# Nanobody swaps against an Enterobacterales macro domain-containing protein

The target is a macro domain-containing protein from Enterobacterales.

Target sequence (possibly a single domain): MSSLISYHIGDASIPIHNSTIIIHIVNNCGKWGEGFVISLSKRFPITKDSYLSWFKSGFNMGDVQFLSVDDENRIFVANMLAQNGIKKSVKDSKKYICYDSLENCLSEVSDFALKERLVVQLPMIGSGLGGGDWDTILFIIIKKLSYNKIRCHIFKLS

Starting nanobody, numbered sequentially along the chain: QVQLVESGGGLVQAGGSLRLSCAASGFTSSIYKTYWYRQAPGKEREWVAAITWTRGTTRYADSVKGRFTISRDNAKNTVYLQMNSLKPEDTAVYYCNVQVLERLGPFKNYWGQGTQVTVSA

This is the structural model for those sequences.
């Protein structure tokens, strides 16, 4: 179980392997301005542009937008719609992550990663601005990815 | 070249059933996922159901759960929507949408022309 999860210190937007999907949580409000998404869109601007277009065309909690960001090295990004709302202020302690939506998103990531033989790379999703409990999020990650034999690289800022 | 053909719509009494089909042809890239959407007159298009072409993972809008079933036949490149216990509020044009892997950028969506479903009281 834990042998398929590796922890790293660094920027999750930098692929450490070819044939990799970088996954992260997006909100349902069309906002792309804080946290991991800044590094992600600096490296792969199409991620932000695609998310904003997706927001304008309509989407549903639990949906995933998949993108190919580097065809030669087989690098993908998943914008996972699993956050209902955005943090209102520094003192806001509300939970905005939707665990059921995250489960749906990770099921689709699992299906795609298995078909395309990808490893998964991600930051500490959902526990910062999303207000989620990391142990709960990690359990969902293990259930949906590790139990399907998908290697996961989880990145922490030190 | 690329075609999505919906069929199976029609007029049915409330409580009845219909089976919609979406046949996909002319795609050179892998289809990843198929959606059914619907749009009633004067309303925004809403999603109804989705299925992945890889493992057949399904999702449904709350308004149709327990009544509609999405399925696929990969050999025929066809997706089905079985609609049971139909209600007048299910009246809409039903659209098939396929999501296809792109070499670079977001997976691309292709839309069919739609098939009318009318449910009489």
């Amino acid at each position: 179980m834990s042998s398929l999860i590796s922890y790293h210190i660094g920027d999750a937007s930098i692929p450490i392997h070819n044939s990799t999907i970088i996954i992260h949580i997006v909100n349902n409000c069309g906002k792309w301005g804080e946290g991991f998404v800044i590094s992600l869109s600096k490296r792969f601007p199409i991620t932000k542009d695609s998310y904003l277009s997706w927001f304008k065309s309509g989407f549903n909690m639990g949906d995933v937008q998949f993108l190919s960001v580097d065809d030669e090295n087989r690098i993908f990004v998943a914008n996972m719609l699993a956050q209902n709302g955005i943090k209102k202020s520094v003192k806001d302690s509300k939970k905005y992550i939707c665990y059921d939506s995250l489960e749906n998103c990770l099921s689709e990531v699992s299906d795609f990663a298995l078909k395309e033989r990808l490893v998964v790379q991600l930051p500490m999703i959902g526990s910062g601005l999303g207000g989620g409990d990391w142990d709960t999020i990690l359990f969902i990650i293990i259930k949906k990815l590790s139990y399907n034999k998908i290697r996961c690289h989880i990145f922490k800022l030190s | 070249q690329v075609q999505l053909v919906e069929s199976g719509g029609g007029l049915v009494q409330a409580g009845g059933s219909l089976r919609l089909s979406c046949a996909a042809s002319g795609f050179t890239s892998s289809i990843y996922k198929t959606y059914w959407y619907r749009q009633a007159p004067g309303k925004e298009r809403e999603w109804v159901a989705a299925i992945t072409w890889t493992r057949g993972t399904t999702r449904y809008a709350d308004s149709v759960k327990g009544r509609f079933t999405i399925s696929r036949d990969n050999a025929k490149n066809t997706v089905y929507l079985q609609m049971n216990s139909l209600k007048p509020e299910d009246t809409a044009v039903y659209y098939c949408n396929v999501q296809v892997l792109e070499r670079l950028g977001p997976f691309k969506n292709y839309w069919g022309q739609g098939t009318q479903v009318t449910v009489s009281a």

All structures and binding outcomes here are computed predictions, and none has been checked by experiment.

## CDR3 and the target's strand edge

The first mutant is Pro106→His, at a CDR3 proline that rests against the target's Ile46, Ser50 and Leu67. Computed binding goes down sharply. No reliable bound arrangement emerges, so there are no new contacts to read. Proline's compact ring probably both fits this spot and shapes the backbone for its neighbors, which hydrogen-bond to the target's strand.

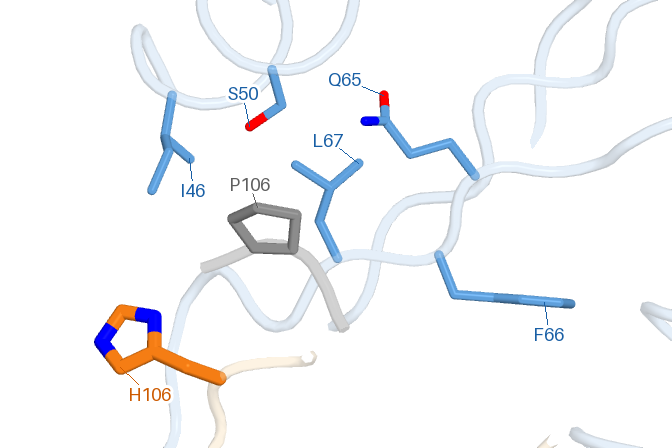
Pro106→His laid onto the starting pose near target Ile46, Ser50 and Leu67, with the old side chain gray, the new one orange and target residues blue. The close-ups each come from a single predicted structure, whose polar contacts are dashed; the description keeps to bonds found in a majority of the models.

Gly105→Arg changes one of those neighbors, a glycine whose backbone pairs with that of target Ser68. The swap is predicted to be strongly deleterious, and the nanobody cannot be placed with confidence. Such a close approach may leave no room for a long side chain, or may need a backbone shape that glycine adopts most easily.

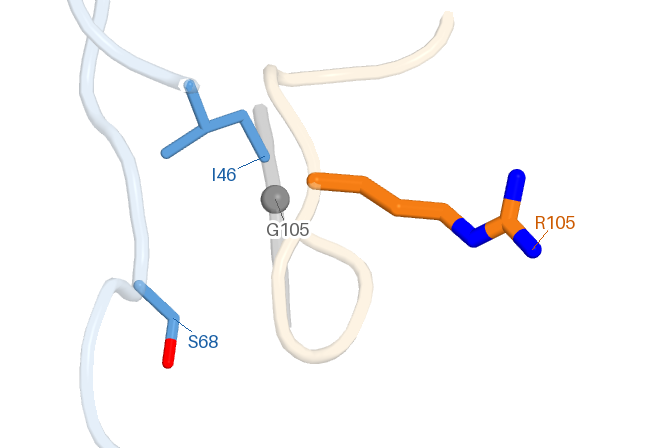
Gly105→Arg beside target Ile46 and Ser68.

In Arg103→Gly, the outgoing arginine lies against target Asp71, forms a salt bridge with it, and hydrogen-bonds through its backbone to target Ser68. Predicted affinity increases, and this mutant becomes the parent sequence, the one on which further swaps are made. Gly103 only grazes those two residues, but binder Leu104 gains contact with target Asp70 and Asp71. A more flexible loop may settle against the target in a way that outweighs the salt bridge.

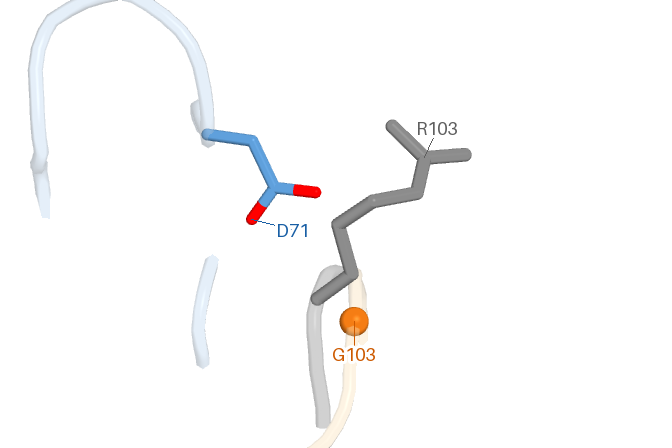
Arg103→Gly next to target Asp71.

Thr57→Gln + Gly103→Tyr + Leu104→Arg alters two loops together. In CDR2, Thr57 hydrogen-bonds to target Asp111; in CDR3, Gly103 makes little contact and Leu104 covers target Val69, Asp70 and Asp71. The combination is predicted to destabilize the complex and is dropped. Gln57 touches target Ser107 and Asp111 without the hydrogen bond, Tyr103 meets target Asp71 and Phe76, and Arg104 bonds to Asp71 through both charge and backbone. The new contacts may not repay the lost threonine bond and leucine packing, though no single swap can be blamed.

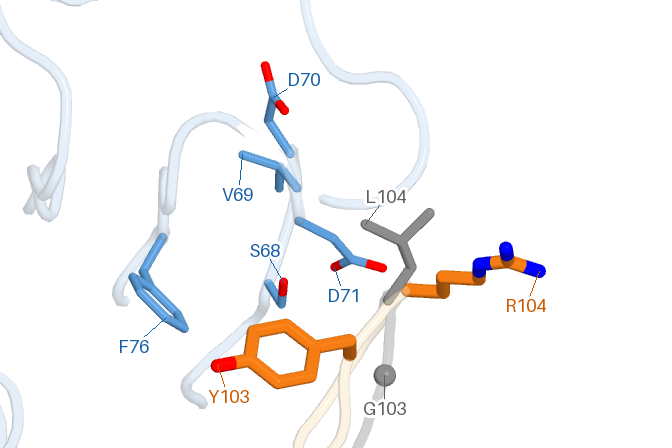
Gly103→Tyr + Leu104→Arg with target Ser68 to Asp71 and Phe76.

Gly105→Arg comes up again, now with glycine at binder position 103 and with Gly105 still bonded to the backbone of target Ser68. Predicted affinity decreases steeply, and no dependable pose is found. Extra flexibility nearby apparently does not help the loop accommodate arginine here.

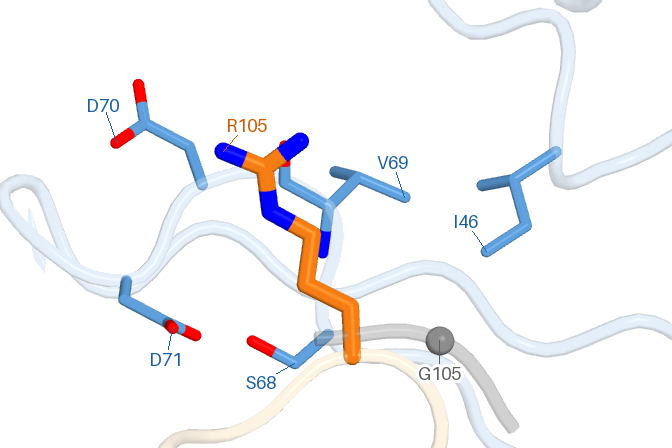
Gly105→Arg with target Ile46 and Ser68 to Asp71.

## CDR1 and CDR2 on the target helix

Tyr32→His replaces a CDR1 ring that contacts target Phe66, Asp111 and Phe112 and hydrogen-bonds to the backbone of target Glu108. The swap is predicted to be neutral, so the parent sequence keeps tyrosine. His32 still touches both phenylalanines and bonds to Glu108, while the backbone of binder Ile31 gains a bond to target Lys115. One polar aromatic ring seems to stand in for the other.

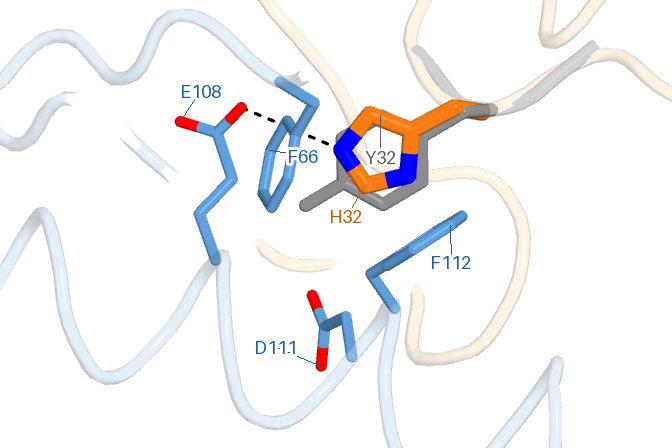
Tyr32→His among target Phe66, Glu108, Asp111 and Phe112.

Arg55→Asn shortens a CDR2 residue that forms a salt bridge with target Asp111, hydrogen-bonds to target Ser110 and Asn148, and leans on target Leu114. Computed binding goes down. Asn55 retains only a contact with Asp111, and binder Thr52 loses its hydrogen bond to that aspartate. The likely cost is a thinner polar network around Asp111 with nothing gained in return.

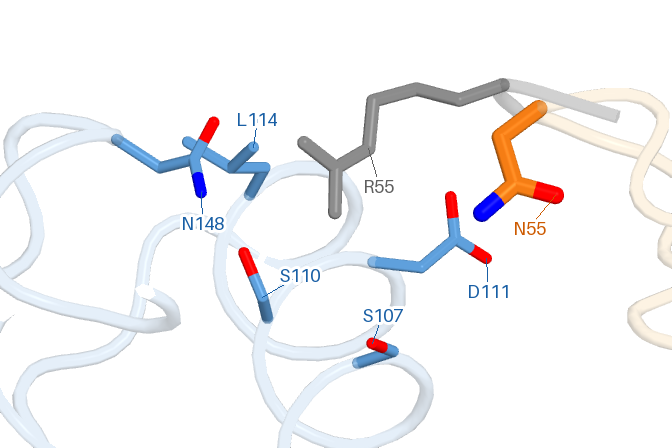
Arg55→Asn with target Ser110, Asp111, Leu114 and Asn148.

Next door, Thr54→Ile changes a residue that sits against target Lys115. Predicted affinity stays about level, and the swap is not kept. Ile54 touches target Asp111 as well as Lys115, while binder Thr52 loses its packing on Asp111, which looks like an even trade.

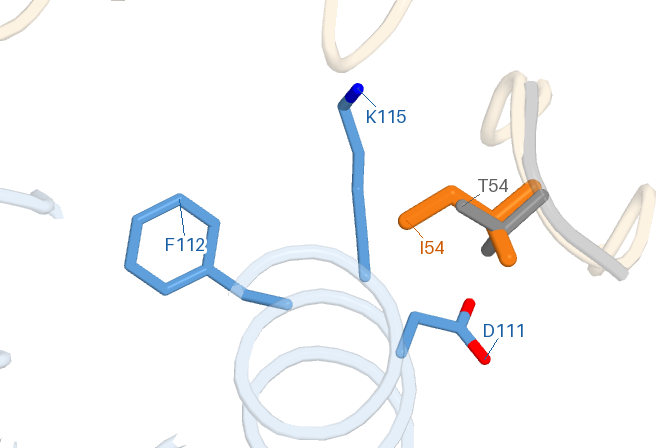
Thr54→Ile near target Asp111, Phe112 and Lys115.

Thr52→Tyr puts a large ring where threonine touches and hydrogen-bonds to target Asp111. Computed binding is essentially unchanged, and threonine stays. Tyr52 instead packs against and bonds to target Glu108, while binder Arg59 loses its bond to the backbone of target Met61. Finding another acidic partner on the same helix may offset the losses.

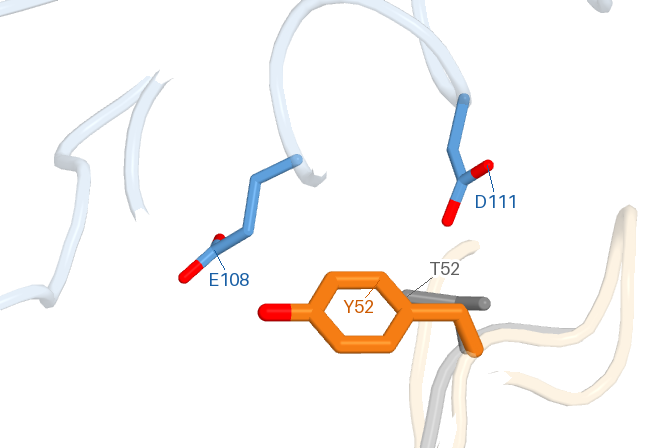
Thr52→Tyr with target Glu108 and Asp111.

## Around target Phe66 and Asp71

Phe107→Leu acts on a CDR3 residue that pairs backbone to backbone with target Phe66 and sets its ring against target Phe66 and Phe112. The swap is predicted to stabilize the complex and enters the parent sequence. Leu107 keeps the backbone bond and the Phe66 contact but no longer packs against Phe112 in this model. The contacts alone do not explain the gain; a smaller hydrophobic side chain may simply fit more easily.

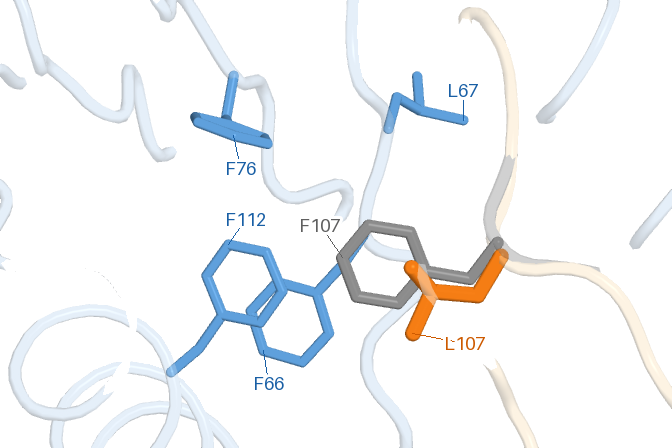
Phe107→Leu amid target Phe66, Leu67, Phe76 and Phe112.

Gly103→Arg restores the starting residue where glycine only brushes target Ser68 and Asp71. This is predicted to be deleterious. Arg103 regains its backbone bond to Ser68 and touches Asp71 without a salt bridge, while binder Arg59 loses its bond to target Met61. The result fits the idea that loop freedom matters more here than direct contact.

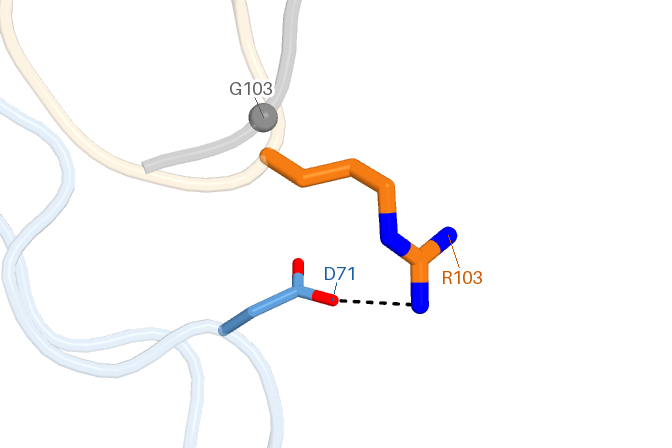
Gly103→Arg beside target Asp71.

## Near target Lys115, Asp111 and Ser50

Ile31→Leu exchanges isomers at a CDR1 position that scarcely reaches target Lys115. The predicted effect is neutral, and the parent sequence is unchanged. Leu31 has no lasting contact with the target, so the branching of this side chain probably matters little.

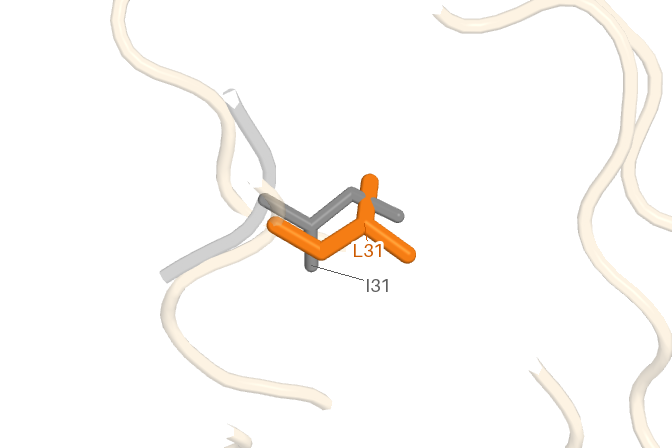
Ile31→Leu, with no target residue close enough to draw.

Pro106→Ile places a branched hydrophobic residue where the CDR3 proline touches target Ser50 and Leu67. The swap is predicted to destabilize the complex severely, leaving no trustworthy pose to inspect. Hydrophobic character alone seems insufficient, which points to the shape of proline's ring or its restraint on the backbone.

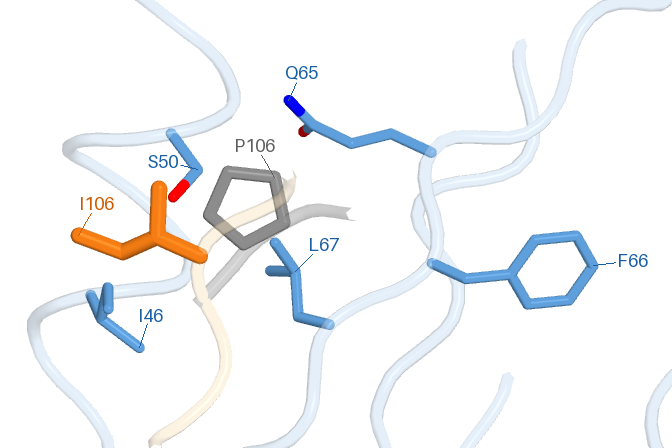
Pro106→Ile near target Ile46, Ser50 and Gln65 to Leu67.

Thr52→His revisits the CDR2 threonine that contacts and hydrogen-bonds to target Asp111. Predicted affinity decreases. His52 touches Asp111 without bonding to it, and binder Thr54, Arg55 and Arg59 lose interactions with target Lys115, Asn148 and Met61, respectively. Tyrosine is tolerated here in an earlier parent sequence, so bulk alone is an unlikely cause. More plausibly, this position needs a hydrogen bond to one of the helix's acidic residues.

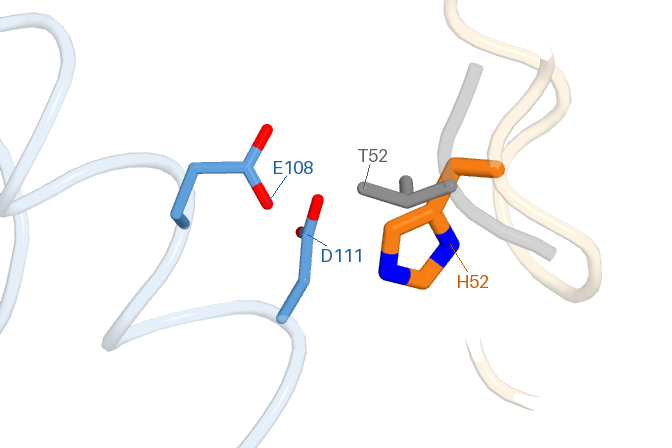
Thr52→His with target Glu108 and Asp111.

Pro106→Glu introduces a flexible, acidic side chain where proline nestles against target Ser50 and Leu67. Computed binding goes down, and proline stays. Glu106 keeps both contacts and adds a hydrogen bond to Ser50, but binder Leu107 loses its backbone pairing with target Phe66. This suggests that proline holds the adjacent backbone in place, a job that a side-chain hydrogen bond does not replace.

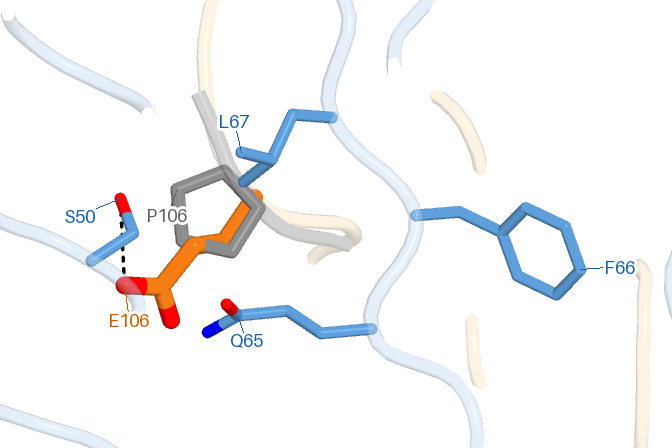
Pro106→Glu with target Ser50 and Gln65 to Leu67.

## Around target Lys115, Glu116 and Asp71

Tyr32→His returns in a parent sequence that carries Leu107. Here the tyrosine lies against target Phe112, Lys115 and Glu116 and hydrogen-bonds to Glu116. The swap is predicted to be beneficial and is carried forward. His32 makes the same contacts, while binder Thr54 shifts from target Lys115 to Asp111, so the contacts offer no clear explanation. The smaller ring may suit this placement better, and the contrast with its earlier neutral result suggests that the value of a swap depends on the surrounding sequence.

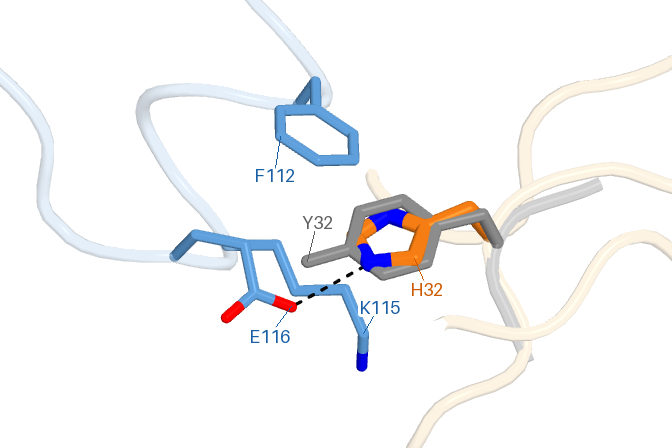
Tyr32→His against target Phe112, Lys115 and Glu116.

With His32 in place, Gly103→Arg again replaces the glycine that skims target Ser68 and Asp71. Predicted affinity decreases, so glycine remains. Arg103 recovers both the backbone bond to Ser68 and the salt bridge with Asp71, but binder Thr54 loses contact with target Asp111, and binder Leu101 with target Glu116. Even with its charge paired, arginine may constrain the loop at the expense of the fit elsewhere.

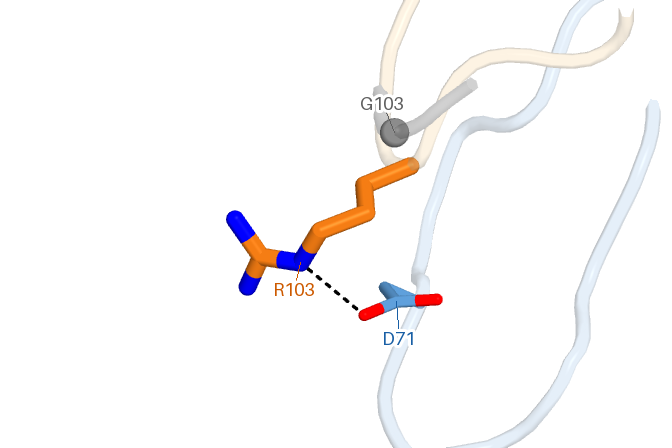
Gly103→Arg next to target Asp71.

Ser30→Tyr + Trp53→Gly + Arg55→Gly adds a ring to CDR1 and removes two large side chains from CDR2. Ser30 hardly reaches target Lys115, and Trp53 has no persistent target contact. Arg55 forms a salt bridge with target Asp111, bonds to target Ser110 and Asn148, and rests on target Leu114. Computed binding goes up, and all three swaps join the parent sequence. Tyr30 lies against Lys115, while neither glycine holds a contact with the target. Binder Lys33 gains a bond to the backbone of target Val64 and a contact with target Phe66. The new ring and a more pliable CDR2 may together make up for the arginine, whose replacement by asparagine alone is predicted to be deleterious, but the credit cannot be divided among the swaps.

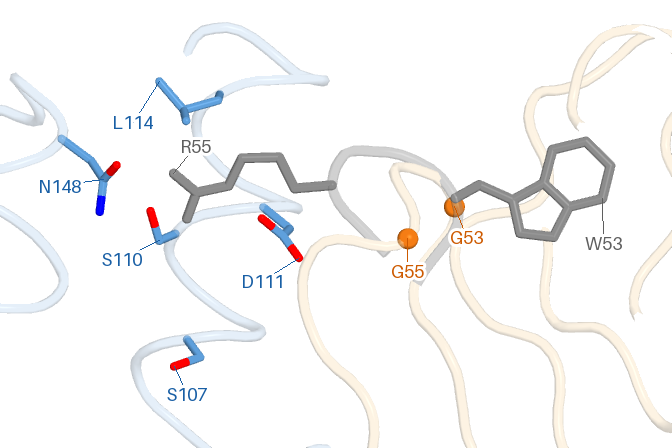
Trp53→Gly + Arg55→Gly with target Ser107, Ser110, Asp111, Leu114 and Asn148.

## The whole interface

The best design overall is this last mutant, which differs from the start by Ser30→Tyr + Tyr32→His + Trp53→Gly + Arg55→Gly + Arg103→Gly + Phe107→Leu. Its computed binding is far better than that of the starting nanobody, and its interface is predicted with confidence.

Final nanobody: QVQLVESGGGLVQAGGSLRLSCAASGFTSYIHKTYWYRQAPGKEREWVAAITGTGGTTRYADSVKGRFTISRDNAKNTVYLQMNSLKPEDTAVYYCNVQVLEGLGPLKNYWGQGTQVTVSA

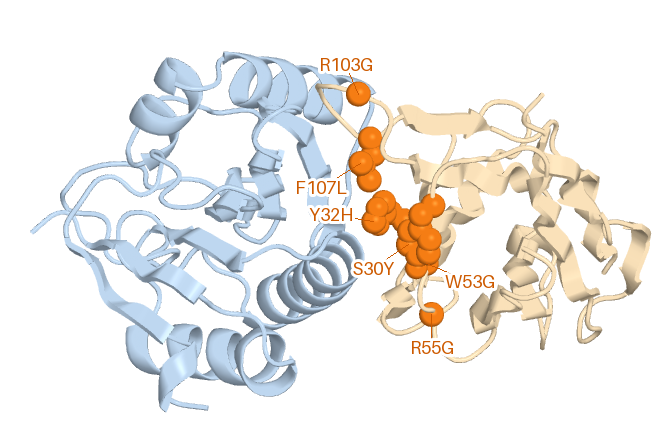
The final complex, with the target pale blue, the binder pale orange and the side chains that differ from the start shown as orange spheres.

Along the target strand from Phe66 to Ser68, the predictions favor a CDR3 that pairs backbone to backbone through binder Gly105 and Leu107, with Pro106 between them against target Ser50 and Leu67. This is the most sensitive stretch tested: arginine at 105 and histidine or isoleucine at 106 are the clearest things to avoid, and glutamate at 106 also carries a cost. Leucine is preferred to phenylalanine at binder position 107. At 103, glycine is preferred to arginine even when the latter forms a salt bridge, with binder Leu104 covering target Val69 to Asp71.

On the target helix, the predictions favor hydrogen-bond donors facing the acidic residues. Binder Thr52, Thr54 and Thr57 all bond to target Asp111 in the final model, while binder Lys33 and Arg59, neither of which is varied, form salt bridges with target Asp63 and Glu108. Binder position 52 does best with a hydroxyl-bearing side chain and disfavors histidine, whereas 54 tolerates isoleucine. Asparagine at 55 is disfavored, and glycine there is supported only together with Tyr30 and Gly53. Near target Phe112, Lys115 and Glu116, the favored arrangement uses polar aromatic rings, with binder His32 bonding to Glu116 and binder Tyr30 lying against Lys115.